# A nanobody against the helical face of a bacterial MmcQ/YjbR protein

The most distinctive residue of this site is an aspartate that sits on a helix directly beside a methionine, a negative charge at the edge of a largely nonpolar patch. It belongs to a bacterial DNA-binding protein of the MmcQ/YjbR family, the target of the nanobody (VHH) described here. Every structure and every shift in binding below was computed, and none was measured.

Target sequence: MARAGRCRCRPGRVQAGCRVSARGSPPLDRALVNLSTARRLALSLPDVTEEDHHGRPSFRVRGRIFATVPDQEHLNIFIEPMDVDGVVRLDPDVFAPVMWGQEVKGVRVHLPRASSVMVRDLLTAAWRRKAPKRGR

Starting nanobody: EVQLVESGGGLVQAGGSLRLSCAASGSISIRLSMRWYRQAPGKQRELVASITYGGSTNYVDSVKGRFTISRDNAENTLYLQMNSLKPEDTAVYYCWDRYLLGGINDYWGQGTQVTVSS

Predicted starting complex, target first:
Amino acid sequence: MARAGRCRCRPGRVQAGCRVSARGSPPLDRALVNLSTARRLALSLPDVTEEDHHGRPSFRVRGRIFATVPDQEHLNIFIEPMDVDGVVRLDPDVFAPVMWGQEVKGVRVHLPRASSVMVRDLLTAAWRRKAPKRGR
Amino acid sequence: EVQLVESGGGLVQAGGSLRLSCAASGSISIRLSMRWYRQAPGKQRELVASITYGGSTNYVDSVKGRFTISRDNAENTLYLQMNSLKPEDTAVYYCWDRYLLGGINDYWGQGTQVTVSS
């Protein structure tokens, strides 16, 4: 319920936490992505499961990996190799290539600096690449 | 919503040059790569050239050394410089754009005719 209320002290029609905006409330001026948000975005796609991959979480569609979690601040997303250079160049502080030997496999996303919209779009692209084909 | 409009086509003699342009209209989504395709009447549409946002290019063998794809990010415009044109280059040329919006998606332009006379 507490959308606009600031108050506890007085009320008025607003409430709550009159004062909550000044008390170390989380910053609300940017969409932040943490691993919990990234996980929720991945699992919202059809037929996705979260499974272990060498001691770390992976997200799979019908057993095929489209994303992995190398640590608490990053997500590897296995989009088409042809798209990786374009994504990395959007913001190299956020995106880096994922290499398997000398072969490009996808992008590594630094979640605290990424937007949730971009993470969702990249996850959707990687999922679509690995999902069963629908014929057209 | 993005619309792509090609221009610069026309009639040219073999050995001549043309420069195609493809302008994107509307709010700019996050663009990843752009391509030129061509289609002669009764034939399948074929890739001619591609360029990524990072500047990596690729060409079909039949145009290597003659065609140059480039883009102007400030103008949101894709170009195809076509030199040493041959009659087999005659086709409708289409631009194609790949971008982030609800995944990775693509749009096609309406095409511009290139006719190379012998």

Residues are numbered sequentially along each chain, not by an antibody scheme. In the starting model that aspartate, target D83, formed a salt bridge with binder R98 and was flanked by binder L32 and I104. CDR1 lay over target G86, V87, L90 and M118, CDR2 reached D85 and L90, and CDR3 extended to a second helix carrying D121, L122 and A125. Each step made one change to the best design so far.

## CDR3 across target D83 and D121

The first step, G103S, was predicted to weaken affinity greatly. Binder G103 had made a backbone hydrogen bond to target D121, and with serine there the nanobody could not be placed reliably. Glycine allows backbone angles that are costly for other residues, so the loop may have needed that freedom.

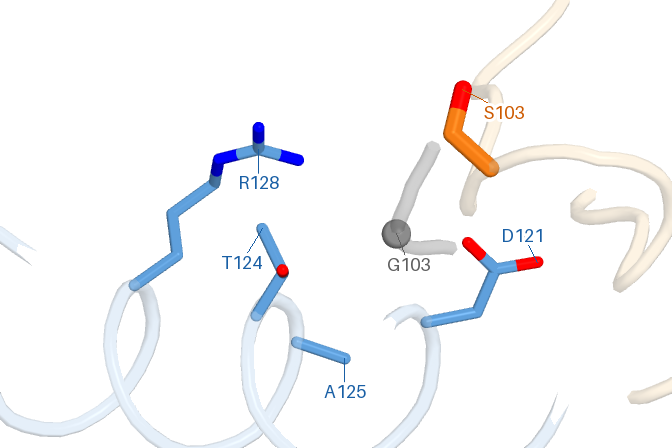
Close-up of G103S, with the old residue in gray, the new side chain in orange, and target D121, T124, A125 and R128 in blue. Here and below, any dashes link polar atoms that lie close in one sampled model; only those that persist from model to model count as bonds in the text.

For R98Y, predicted binding was much lower. The arginine had rested against target D83 and paired with its charge, whereas the variant had no dependable binding mode. Tyrosine can donate a hydrogen bond but is neutral, so losing the salt bridge is the likely cause.

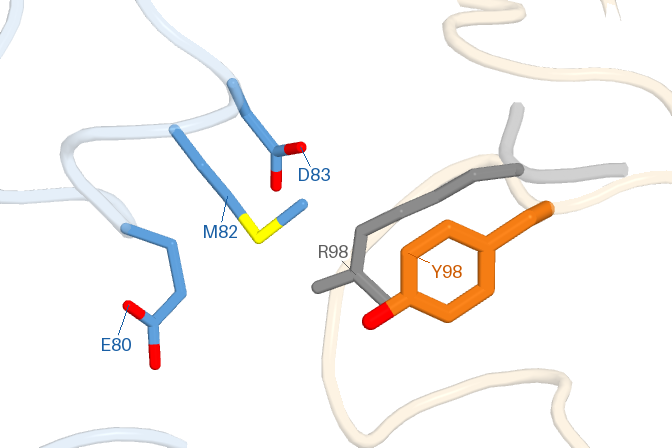
R98Y beside target E80, M82 and D83.

Compared with the best design so far, I104W was expected to bind worse. The isoleucine had lain between target D83 and A125, and the tryptophan variant's placement was uncertain. An indole ring was probably too bulky for that space.

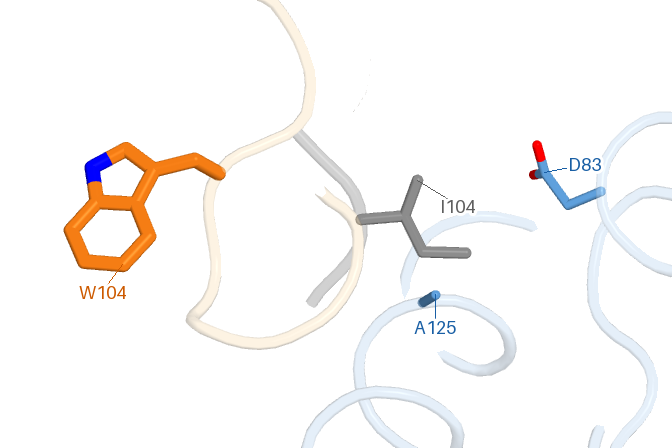
I104W laid onto the earlier design's pose, with target D83 and A125.

L100V sharply reduced computed affinity. Binder L100 had leaned on target D121 and L122, and no trustworthy complex emerged with valine. Since valine is also hydrophobic, its shorter reach or its branching next to the backbone may have been the trouble.

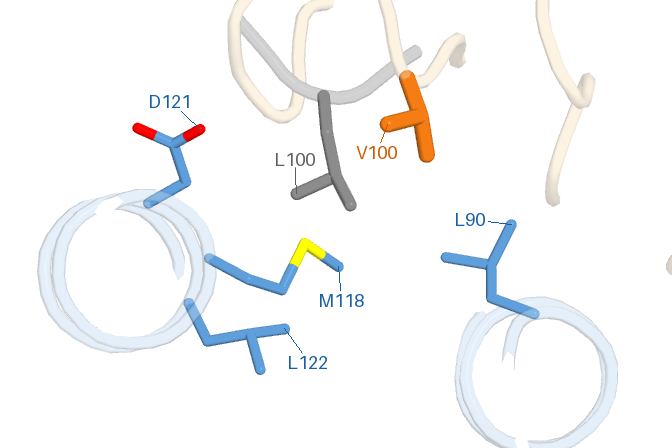
L100V among target L90, M118, D121 and L122.

With G102T, modelled binding was far lower. Like its neighbour, binder G102 had formed a backbone hydrogen bond to target D121. The variant had no settled position, perhaps because a branched side chain strained the turn that presented this bond.

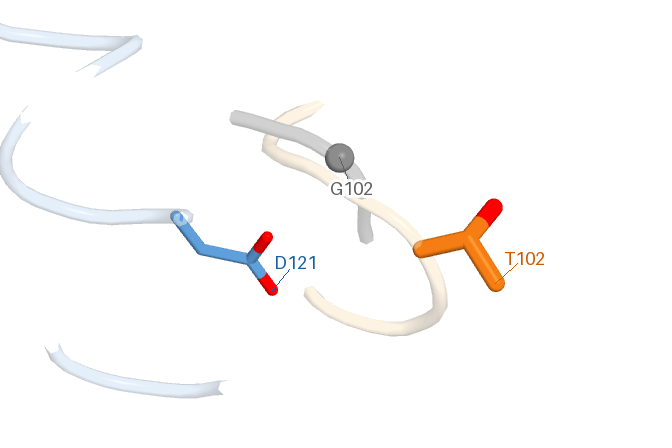
G102T laid onto the earlier design's pose, with target D121.

G102D, at the same position, was predicted to bind far worse than the best design so far, again without a reliable pose. A carboxylate could repel target D121, but neutral threonine had also fared badly, so the loss of glycine is the simpler explanation.

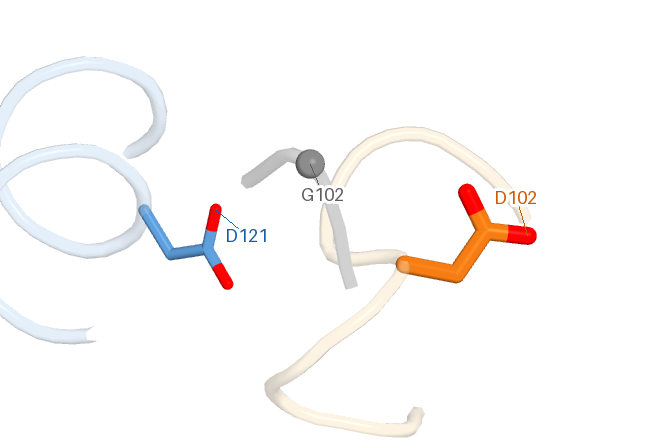
G102D superimposed on the earlier design's pose, next to target D121.

G103E weakened predicted affinity by a wide margin. The model was too uncertain to say what became of the backbone bond to target D121. Charge repulsion may have contributed, although the serine result suggests that even a small side chain was unwelcome.

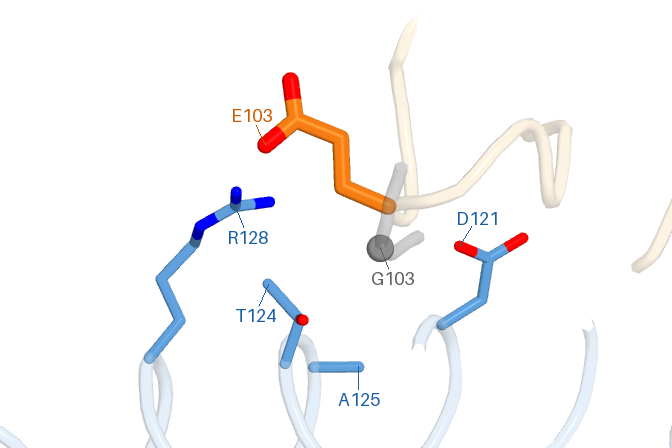
G103E laid onto the earlier design's pose, with target D121, T124, A125 and R128.

## The edge beside target M82

For R35I, computed binding was much lower. Binder R35, at the end of CDR1, had only grazed target M82, yet the isoleucine variant could not be positioned with confidence. So slight a contact does not explain the loss.

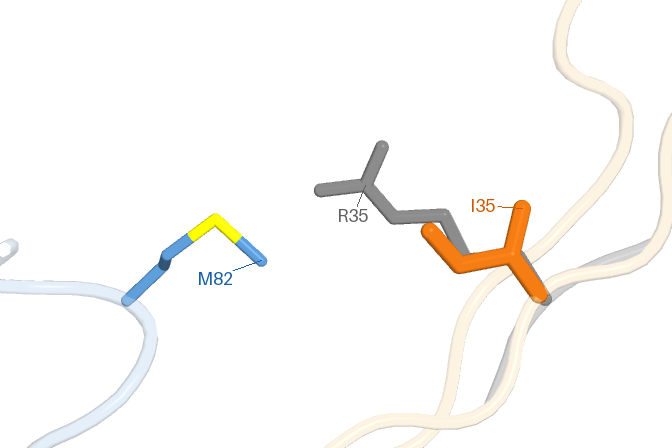
R35I laid onto the earlier design's pose, with target M82.

Against the best design so far, R35S was expected to bind far worse, and it too lacked a clear binding mode. Neither a hydrophobic nor a small polar residue could stand in beside target M82. Arginine may have supplied useful charge near an acidic surface, or supported the neighbouring loops.

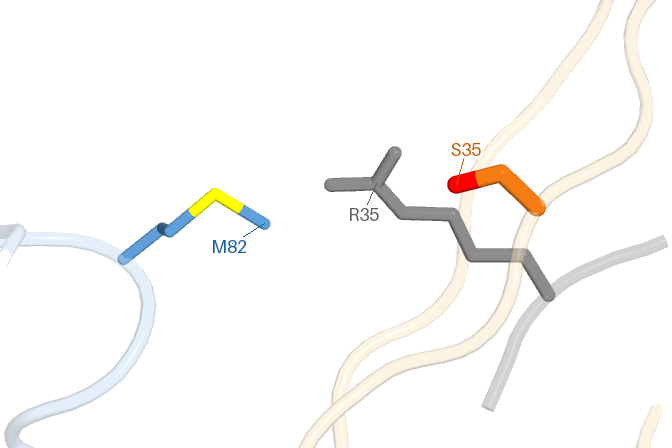
R35S near target M82.

## The nonpolar side chains of CDR3

L100K cut predicted affinity severely. The leucine's contacts with target D121 and L122 gave way to an ill-defined complex. Lysine could in principle pair with D121, but together with valine it suggests that this spot needed both the length and the nonpolar tip of leucine.

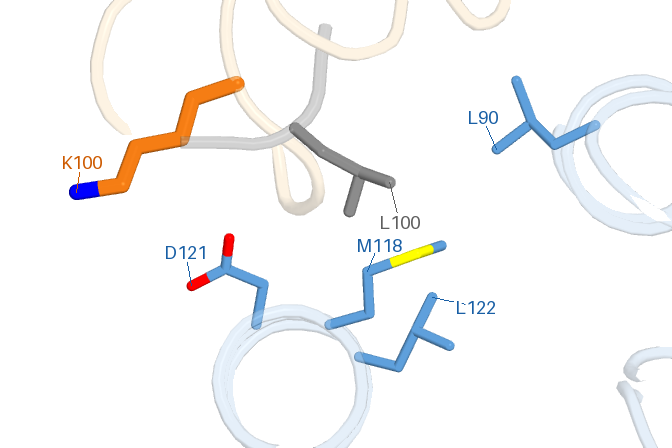
L100K laid onto the earlier design's pose, with target L90, M118, D121 and L122.

With I104E, modelled binding was far lower, and no convincing pose remained. The change put an acid where isoleucine had touched target D83 and A125, probably setting like charges side by side. The starting nanobody was still the best design so far.

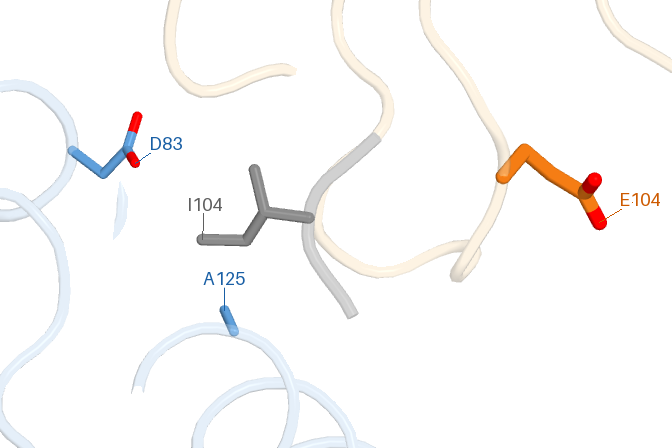
I104E superimposed on the earlier design's pose, with target D83 and A125.

## CDR1 along the helix from target M82 to L90

Compared with the starting nanobody, I30D was predicted to bind better, and it was carried forward. Isoleucine had touched target L90 and M118, while aspartate kept only L90. Elsewhere, binder R31 gained a backbone hydrogen bond to target R89, and binder S33 gained one to D83 along with a contact with M82. Binder I104 lost its contact with D83. The benefit seems to have come from CDR1 settling differently along the helix. Target R89 may also have favored a nearby negative charge, though no salt bridge to it appeared.

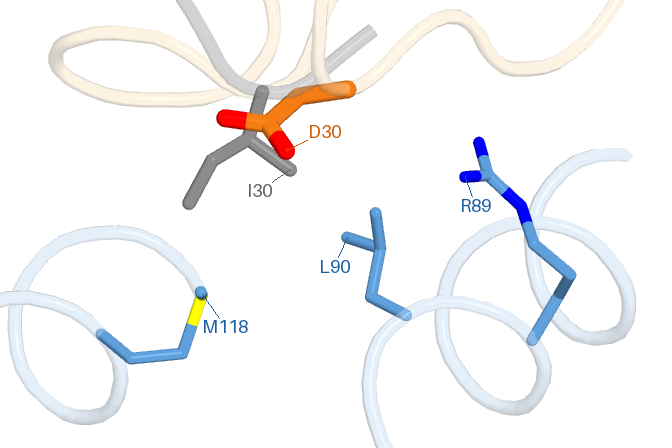
I30D with target R89, L90 and M118.

L32I greatly weakened computed affinity. Isoleucine kept the leucine's contacts with target D83, G86 and V87 and even added L90. However, the nanobody shifted, and binder S33 lost its contact with M82 and its backbone bond to D83. A glycine such as G86 leaves a shallow hollow on a helix, and leucine's shape may have fitted it in a way that kept the next residue in register.

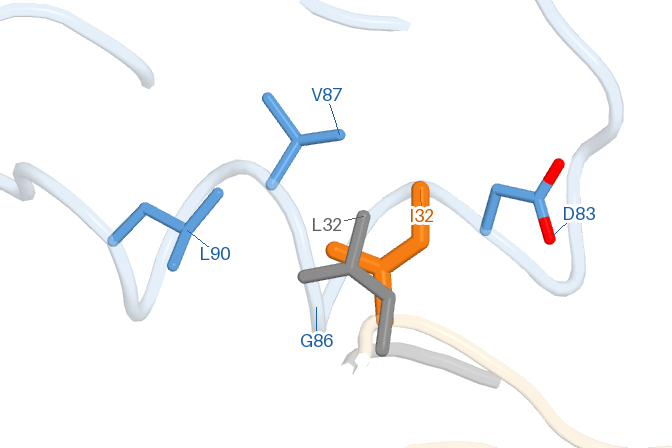
L32I with the old binder laid onto the new pose, beside target D83, G86, V87 and L90.

For I28T, predicted binding was higher, and the change joined I30D in the best design so far. Neither residue at binder position 28 touched the target consistently. Salt bridges that binder R35 and R98 had made to target E80 in the preceding design disappeared. The contacts do not account for this gain.

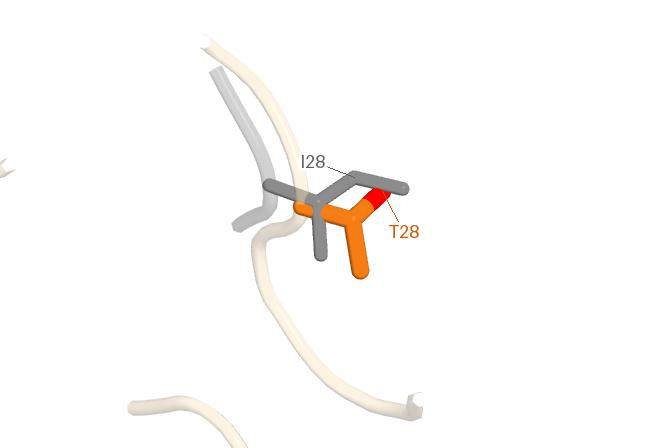
I28T, with no target residue close enough to be drawn.

Against that design, S33A was expected to bind far worse. Alanine still touched target M82, but the serine's side-chain and backbone hydrogen bonds to D83 were gone. Binder R35 and W96 came against M82 and binder R98 regained its bridge to E80, without making up the difference. The hydroxyl probably helped anchor this stretch of CDR1 to D83.

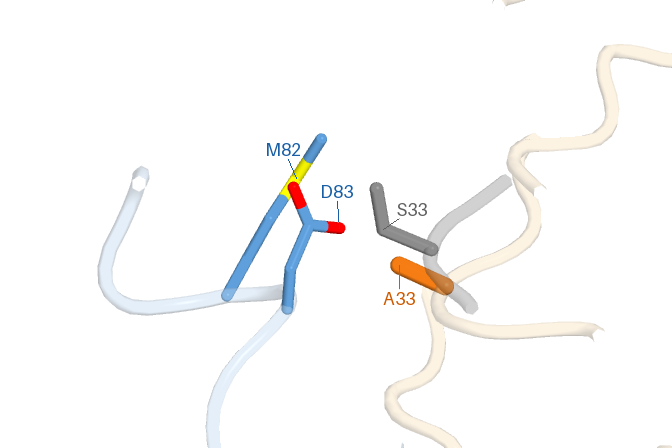
S33A beside target M82 and D83.

## CDR3 at target A125

I104A improved predicted affinity and was kept alongside I28T and I30D. By then the isoleucine had been touching target A125 and making a backbone hydrogen bond to R128, and alanine retained only the A125 contact. The backbone bond to target D121 passed from binder G103 to G102, binder L100 regained target L122, and binder S50 met M82. A small, neutral side chain plausibly let the loop seat more comfortably. That would fit the results for bulky tryptophan and charged glutamate, although those were tried before CDR1 was changed.

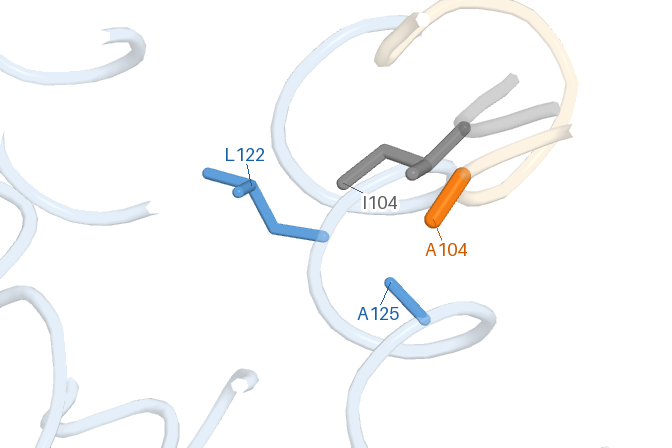
I104A with target L122 and A125.

## CDR1 and CDR2 at target D83 and D85

With S33I, computed binding was much lower. Serine had touched target M82 and hydrogen-bonded to D83, whereas the isoleucine variant found no reliable placement. Extra bulk may have hurt, but what isoleucine shared with alanine was the missing hydroxyl.

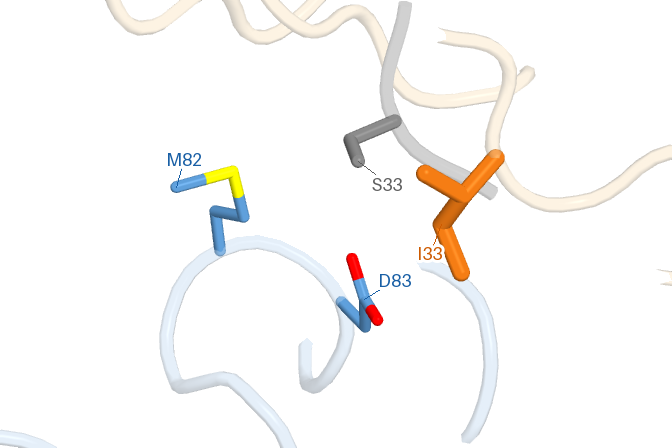
S33I beside target M82 and D83.

Relative to the best design so far, G54V was predicted to bind worse. Valine preserved this CDR2 position's backbone hydrogen bond to target D85 and also pressed against that residue. The added contact may have been a liability, since methyl groups shield a carboxylate from water, or the turn may simply have preferred glycine.

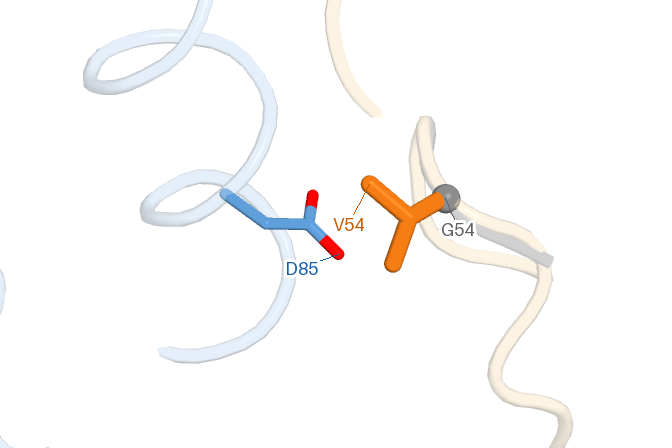
G54V next to target D85.

## The whole interface

The best design overall carried I28T, I30D and I104A. It was predicted to bind far better than the starting nanobody, and its interface was modelled with confidence.

Final nanobody: EVQLVESGGGLVQAGGSLRLSCAASGSTSDRLSMRWYRQAPGKQRELVASITYGGSTNYVDSVKGRFTISRDNAENTLYLQMNSLKPEDTAVYYCWDRYLLGGANDYWGQGTQVTVSS

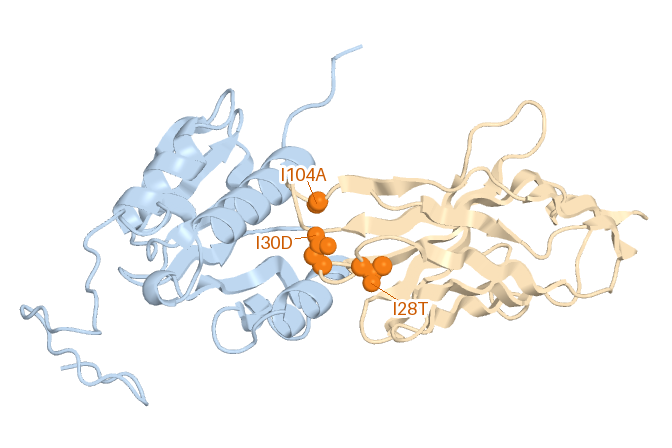
The whole final complex, with the target in pale blue, the binder in pale orange, and the side chains changed by I28T, I30D and I104A as orange spheres.

The predictions favor a binder that meets this target's aspartates with well-placed polar groups. Target D83 is best served by a positive charge at binder R98 and a small hydroxyl at S33. Target D85 takes hydrogen bonds from binder T52, Y53 and G54, with glycine preferred over valine at 54. Glycines at binder 102 and 103 suit the backbone bonding around target D121 and R128, while binder S29 and R31 make backbone bonds with target R89.

Between these polar anchors, the models favor leucine at binder 32, over target G86 and V87, and at binder 100, against M118 and L122. They prefer a small alanine at 104, facing target A125. At the margins they favor aspartate at 30, threonine at 28 and arginine at 35, for reasons the contacts leave partly or wholly open. They argue against side chains on the CDR3 glycines, β-branched substitutes for either leucine, lysine at 100, bulk or negative charge at 104, and removing the charge or hydroxyl that meets target D83.